# Side-chain edits in a minibinder against a bacterial conserved domain protein

The target is a bacterial protein annotated as a conserved domain protein, and the sequence used here may be just one domain of it.

Target sequence: MRKNNFLLLAVLLLGFSGISQAEEKKAVYDLTSGDAEKIESRLLGGIKHIAEYYKQRGDEFKAVVAISGDSYQYFVEDIANSPFKHDAALLAHQRKLAPLLKELAEDYGVRFDMCGGGMKARKIKPESLYSFVHTDKIKPVYMIDWQNKGYAYMPLH

The site combines helices, strands and loops, with charged side chains set among nonpolar ones. The binder was a helical miniprotein of 64 residues.

Starting binder sequence: MFDSFEEFLEEYLKTLKRIVDGIDVDENYLELERLEKWLAKNYPGEEYIAYMRETREKANELLK

The predicted pose of the binder on its target:
Amino acid sequence: MRKNNFLLLAVLLLGFSGISQAEEKKAVYDLTSGDAEKIESRLLGGIKHIAEYYKQRGDEFKAVVAISGDSYQYFVEDIANSPFKHDAALLAHQRKLAPLLKELAEDYGVRFDMCGGGMKARKIKPESLYSFVHTDKIKPVYMIDWQNKGYAYMPLH
Amino acid sequence: MFDSFEEFLEEYLKTLKRIVDGIDVDENYLELERLEKWLAKNYPGEEYIAYMRETREKANELLK
Repeated sequence: MRKNNFLLLAVLLLGFSGISQAEEKKAVYDLTSGDAEKIESRLLGGIKHIAEYYKQRGDEFKAVVAISGDSYQYFVEDIANSPFKHDAALLAHQRKLAPLLKELAEDYGVRFDMCGGGMKARKIKPESLYSFVHTDKIKPVYMIDWQNKGYAYMPLH
Repeated sequence: MFDSFEEFLEEYLKTLKRIVDGIDVDENYLELERLEKWLAKNYPGEEYIAYMRETREKANELLK
């Protein structure tokens, strides 16, 4: 009877060790930069690269982008109906950024959290934003909530 | 504007308290952004990460 209990325990341990466990890697990006090239390459390109790196290792990568500071304009889809309507440089940046943002949201599951306080202060209408952008909290609350869930802190200014 | 991280933190928490209390919310949120920009300028790199972590810990206590 004691040998049967040890054999059953050993089989259970081997069974559990035989199951490949995907690890969940998590980062929250504190985006305050107004530099479109840095956003395109360091943020969006960087997240995609990290996601592919972990995918090849059998792991999941979860990324959140918290939007505040000088970065709000880059998350407006309907620029013509926004405070940025006369910003010709922003329109040019959008041609490059929009497909990357949509790819990250739709294909990589990246979450985008815009500070609702900063949005209102800038008179940005929530309906002018890309549909995947959340605006229901202020930035400190988003950051505390994600970091308390163990998301690695990744500032970009 | 400040001589130390401790002076920054005191003003950050006061500014956040005003937001929580509903006092001049738009203006005080813009002030939080200005304060974070000041910190990034004055304590770059790993210092910024460490100080913002401490700031967020204190902010969490305030928001409870």

All structures and changes in binding described here were computed, and none was measured in the lab.

At the start, the binder's second helix lay against target G117, G118 and A121 and made salt bridges to D70, R122 and K139. Its third helix covered target M143, I144, Y153, P155 and H157 and made polar contacts with D30 and Q147. This design was the first to serve as the current lead, against which each variant was judged.

## R56M

Binder R56, in helix 3, formed a salt bridge with target D30, hydrogen-bonded to Q147 and rested on M143 and I144, though it also sat near the positive K139. By the model's reckoning, the R56M variant was a weaker binder than the current lead.

Methionine touched only target Y153. Elsewhere, binder L16, Y29 and L32 met target P140, while binder D26 left target A121 and binder Y48 left target P155. The new packing probably could not repay the loss of arginine's polar bonds.

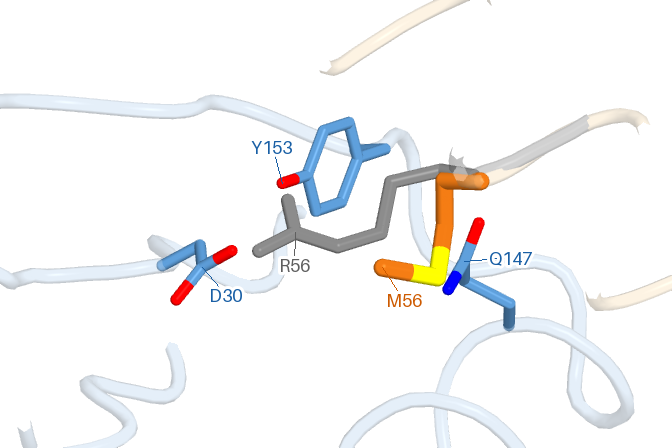
R56M near target D30, Q147 and Y153, with the old binder laid onto the new pose, the old side chain gray, the new one orange and target residues blue. Only one of the repeated predictions is pictured each time, with dashes for its possible hydrogen bonds; the text counts only contacts that most of the models share.

## L63R

Binder L63, near the end of helix 3, only grazed target V141 and I144. The L63R variant's predicted grip on the target was far looser than before. No reliable pose emerged, but a long, charged side chain plausibly suited these nonpolar neighbors poorly.

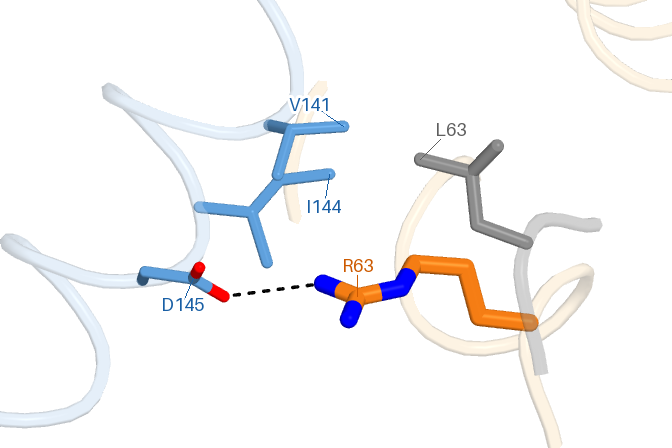
L63R with target V141, I144 and D145.

## K37Y

Binder K37, in helix 2, made a salt bridge with target D70. Introduced into the binder, K37Y gave a computed affinity that was severely compromised. The model could not place this variant with confidence. Tyrosine has no positive charge to offer an aspartate, so the missing ion pair was a likely cause.

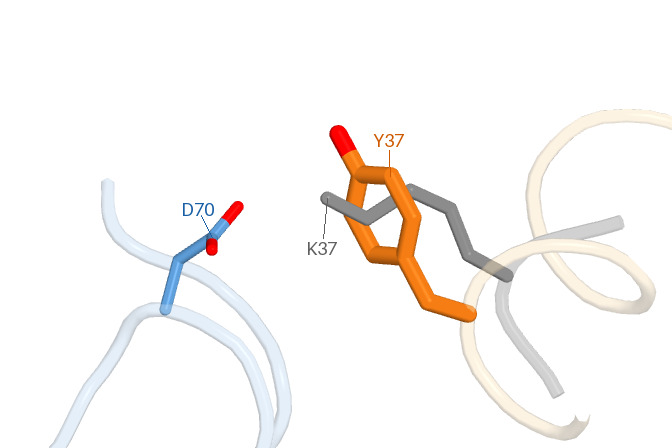
K37Y with target D70.

## L30K

Binder L30, also in helix 2, rested against target A121. Upon L30K, the complex was predicted to form much less readily, and its geometry was uncertain. Lysine may have spoiled a small hydrophobic contact while bringing positive charge close to target R122.

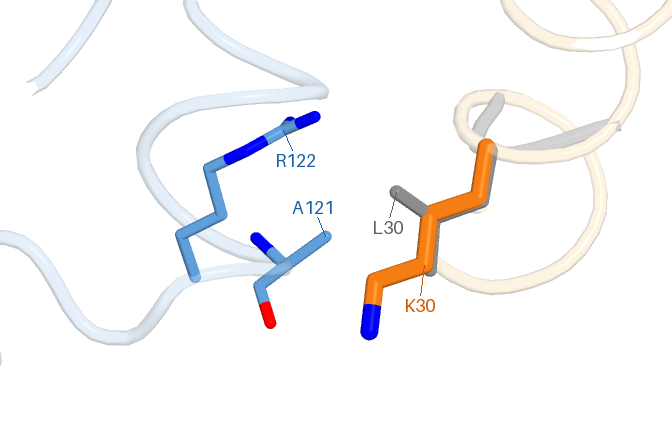
L30K laid onto the earlier design's pose, with target A121 and R122.

## L63Y

Here tyrosine replaced the binder leucine that brushed target V141 and I144. The model rated the L63Y variant a far weaker binder than the current lead. It offered no dependable structure, but a large loss without any added charge suggested that bulk or shape mattered at this position.

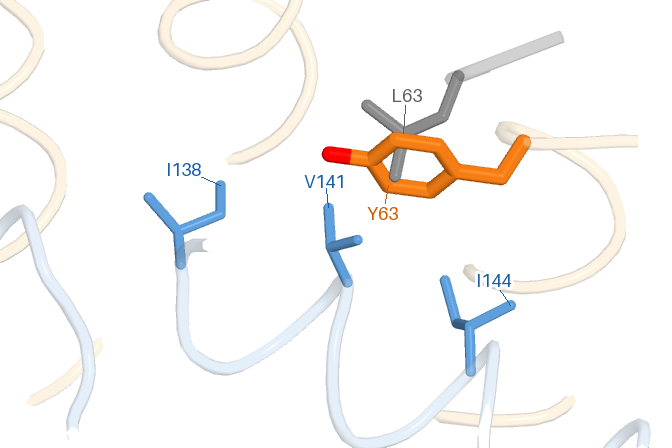
L63Y with target I138, V141 and I144.

## E33Q/K37Y/R56M

These edits neutralized binder E33, K37 and R56, the salt-bridge partners of target R122, D70 and D30, respectively. The variant's modelled hold on the target was much looser, with no trustworthy pose. K37Y and R56M had each been unfavorable alone, so the result was unsurprising and revealed nothing separate about E33Q.

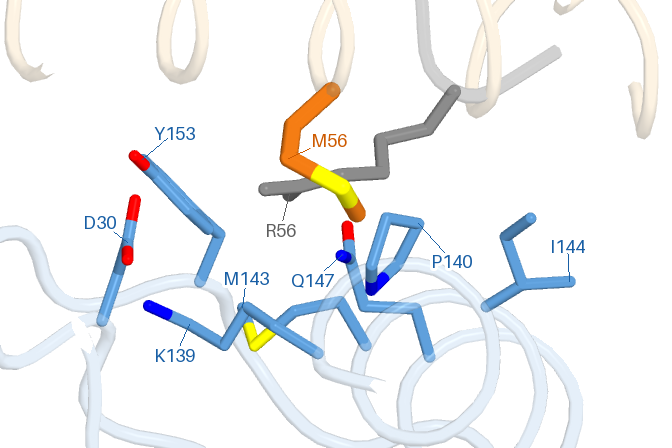
R56M from the combined variant, with target D30, K139, P140, M143, I144, Q147 and Y153.

## E33V

Binder E33, in helix 2, lay on target G69, hydrogen-bonded to Y72 and paired with R122. With E33V in the binder, predicted affinity fell sharply. The new contacts could not be established, but valine can make neither polar interaction, and its branched side chain is less comfortable in a helix. Either could have contributed.

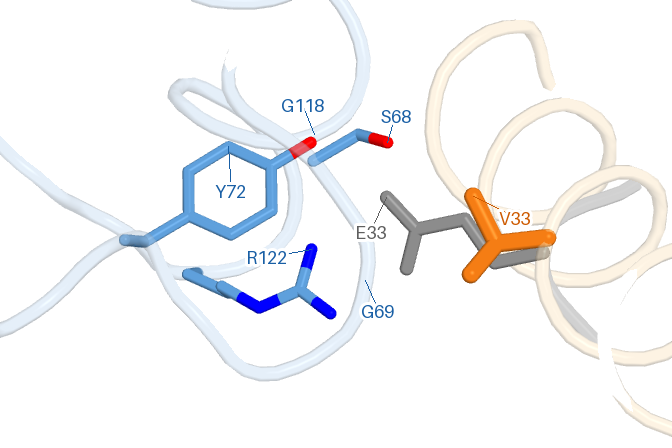
E33V laid onto the earlier design's pose, with target S68, G69, Y72, G118 and R122.

## R53Q

Binder R53, in helix 3, had no consistent contact with the target. Upon R53Q, the complex was predicted to form more readily.

Glutamine hydrogen-bonded to target Q147 and leaned on Y153, and binder E33 gained packing against target Y72. The shorter, neutral side chain apparently put a polar group where the target could use it. This variant became the current lead.

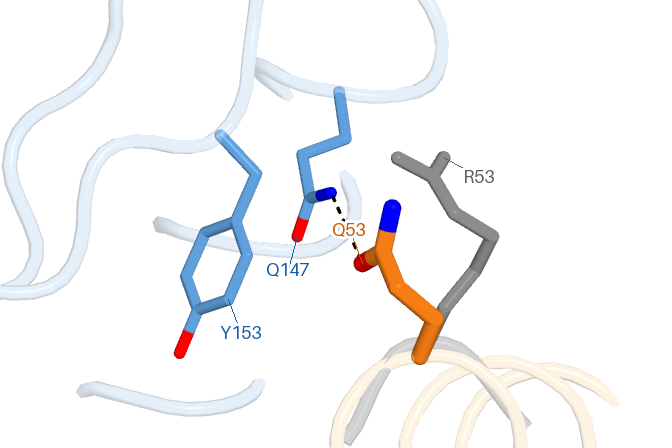
R53Q with target Q147 and Y153.

## Q53L

Leucine then replaced binder Q53, the new partner of target Q147 and Y153. In the model's estimate, the Q53L variant bound far more weakly than the current lead.

Leucine kept the contact with target Y153 but lost the hydrogen bond to Q147. Because the two side chains are similar in size, this comparison pointed to glutamine's amide as the useful feature.

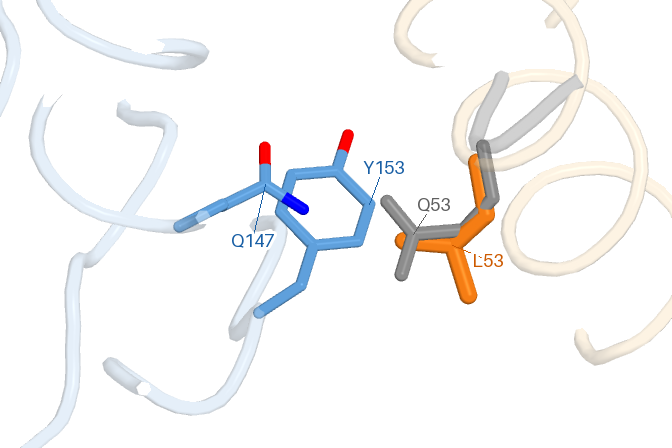
Q53L with target Q147 and Y153.

## Y12H/K37H/Q53I

Binder Y12, in helix 1, skimmed target P140, while binder K37 paired with target D70 and binder Q53 engaged target Q147 and Y153. The variant's expected grip was far looser than before, and its placement was unreliable. Histidine is mostly uncharged at neutral pH and isoleucine's side chain cannot hydrogen-bond, so lost polar links were plausible, although no edit could be singled out.

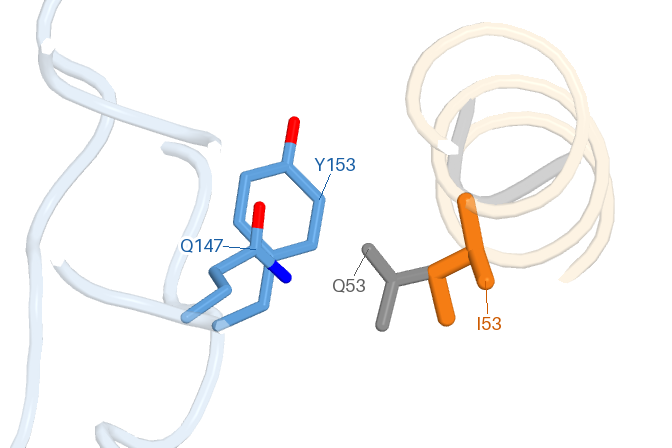
Q53I, with the variant laid onto the earlier design's pose beside target Q147 and Y153.

## Y48E

Binder Y48, early in helix 3, lay against target P155 and H157. Introducing Y48E greatly reduced the computed affinity and left no convincing pose. An aromatic ring offers proline and histidine a broad face, which a smaller, charged glutamate probably could not replace.

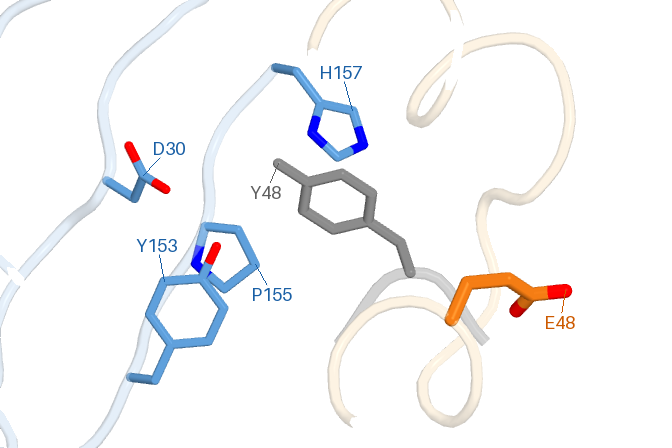
Y48E laid onto the earlier design's pose, with target D30, Y153, P155 and H157.

## L63F

This edit put a fully nonpolar ring in place of binder L63, at the edge of target V141 and I144. Upon L63F, the modelled complex formed much less readily.

Phenylalanine did settle against target I138 and V141, so the contacts alone did not explain the loss. As with arginine and tyrosine, the larger side chain may have been hard to accommodate.

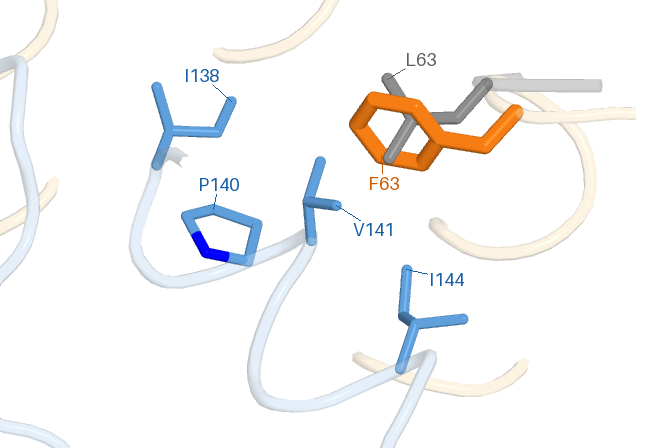
L63F with target I138, P140, V141 and I144.

## L63V

Valine shortened the same binder residue, which lightly touched target V141 and I144. By the model's reckoning, the L63V variant was a weaker binder than the current lead, though the penalty was milder than for the larger replacements.

Valine contacted target I144. Leucine perhaps offered the best balance of modest size and helix preference, and it was retained.

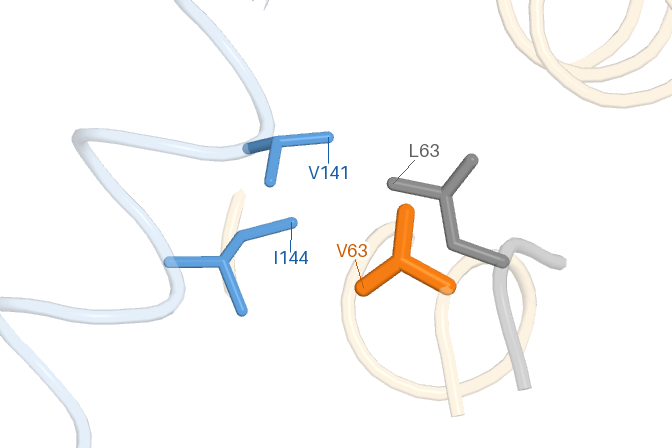
L63V with target V141 and I144.

## Y29H

In the current lead, binder Y29 of helix 2 sat against target G117 and I138. The Y29H variant's predicted grip was far tighter than before.

Histidine touched the same target residues, so no new partner accounted for the gain. Glycine leaves the backbone exposed, and a smaller ring may have fitted that surface better. Y29H joined R53Q in the current lead.

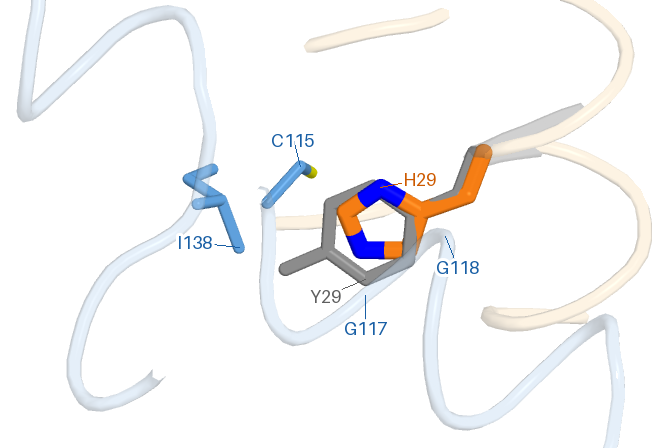
Y29H with target C115, G117, G118 and I138.

## Y48H/R56D/N60D

Along helix 3, binder Y48 covered target P155 and H157, binder R56 paired with target D30 beside K139 and M143, and binder N60 met target I144. Together, the edits gave a computed affinity that was badly compromised.

Binder H48 kept only target H157, binder D56 had no stable partner, and binder D60 merely brushed target I144 and N148. Thinner packing and an acidic residue facing target D30 were both plausible causes.

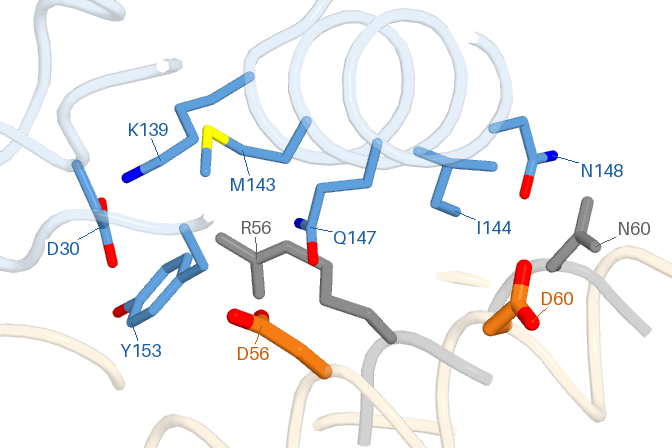
R56D and N60D with target D30, K139, M143, I144, Q147, N148 and Y153.

## E36Q/M52I/R56Y

Binder E36, in helix 2, paired with target K139 but lay near the negative D30. Binder R56 did the reverse and also touched target M143, while binder M52 rested on target Y153. Upon E36Q/M52I/R56Y, the complex was predicted to form more readily.

Binder Q36 hydrogen-bonded to both target D30 and K139, and binder I52 stayed on target Y153. Binder Y56 hydrogen-bonded to target D30 and nestled against K139, P140, M143 and Y153. Neutral polar groups can engage neighboring opposite charges without repelling either, which may explain the gain. Unlike the earlier methionine, tyrosine also preserved a bond to target D30. The edits were not tested separately, and all were carried forward.

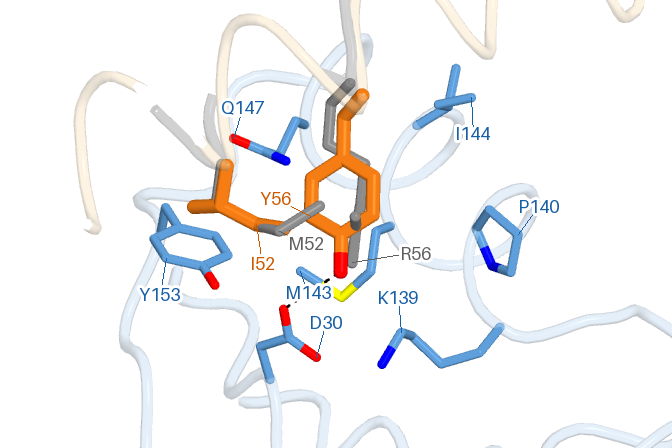
R56Y and M52I with target D30, K139, P140, M143, I144, Q147 and Y153.

## Y12L/A59M/N60F

Binder Y12 and A59 made glancing contact with target P140 and I144, respectively, and binder N60 lay against target I144. The model judged this variant a far weaker binder than the current lead and found no dependable pose. Larger residues at binder positions 59 and 60 may have crowded the target, or Y12L may have disturbed the binder's own fold.

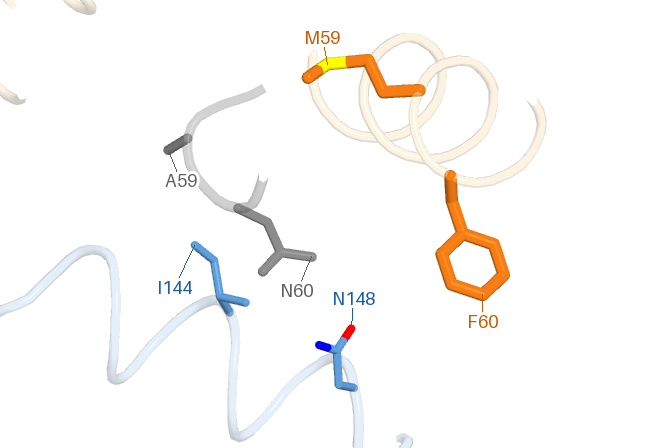
N60F and A59M, with the variant laid onto the earlier design's pose beside target I144 and N148.

## The best design: Y29H/E36Q/M52I/R53Q/R56Y

The best design had a confidently modelled interface and was predicted to bind far better than the starting one.

Final binder sequence: MFDSFEEFLEEYLKTLKRIVDGIDVDENHLELERLQKWLAKNYPGEEYIAYIQETYEKANELLK

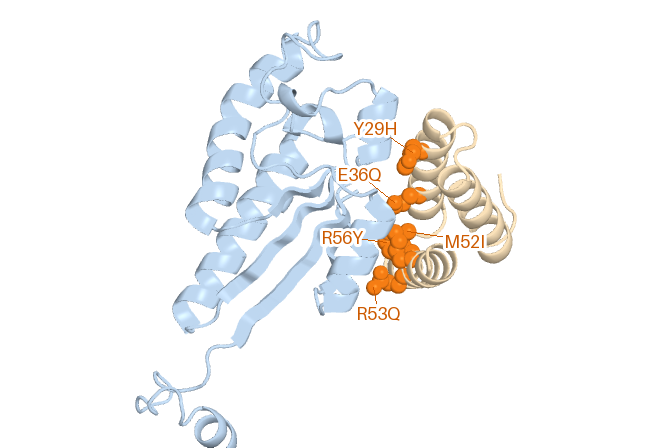
The whole final complex, with the target pale blue, the binder pale orange and side chains that differ from the start as orange spheres.

## What this target wants from a binder

On binder helix 2, the predictions favor glutamate at 33 for target R122 and Y72, and lysine at 37 for target D70. They also favor leucine at 30 against target A121, and histidine over tyrosine at 29 against target G117 and I138.

On binder helix 3, they favor tyrosine at 48 across target P155 and H157, and glutamine at 53 to bond with target Q147. Nonpolar residues at binder 49 and 52 cover target Y153. Where target D30 and K139 lie together, the preferred partners are neutral hydrogen bonders, binder Q36 and Y56, although these were assessed only jointly with I52.

The predictions argue against removing the charges at binder 33 and 37, adding charge at 30 or 48, or placing purely nonpolar side chains at 53 or 56. They also caution against extra bulk near the end of helix 3, where binder L63 was preferred to every replacement tried despite scarcely reaching the target.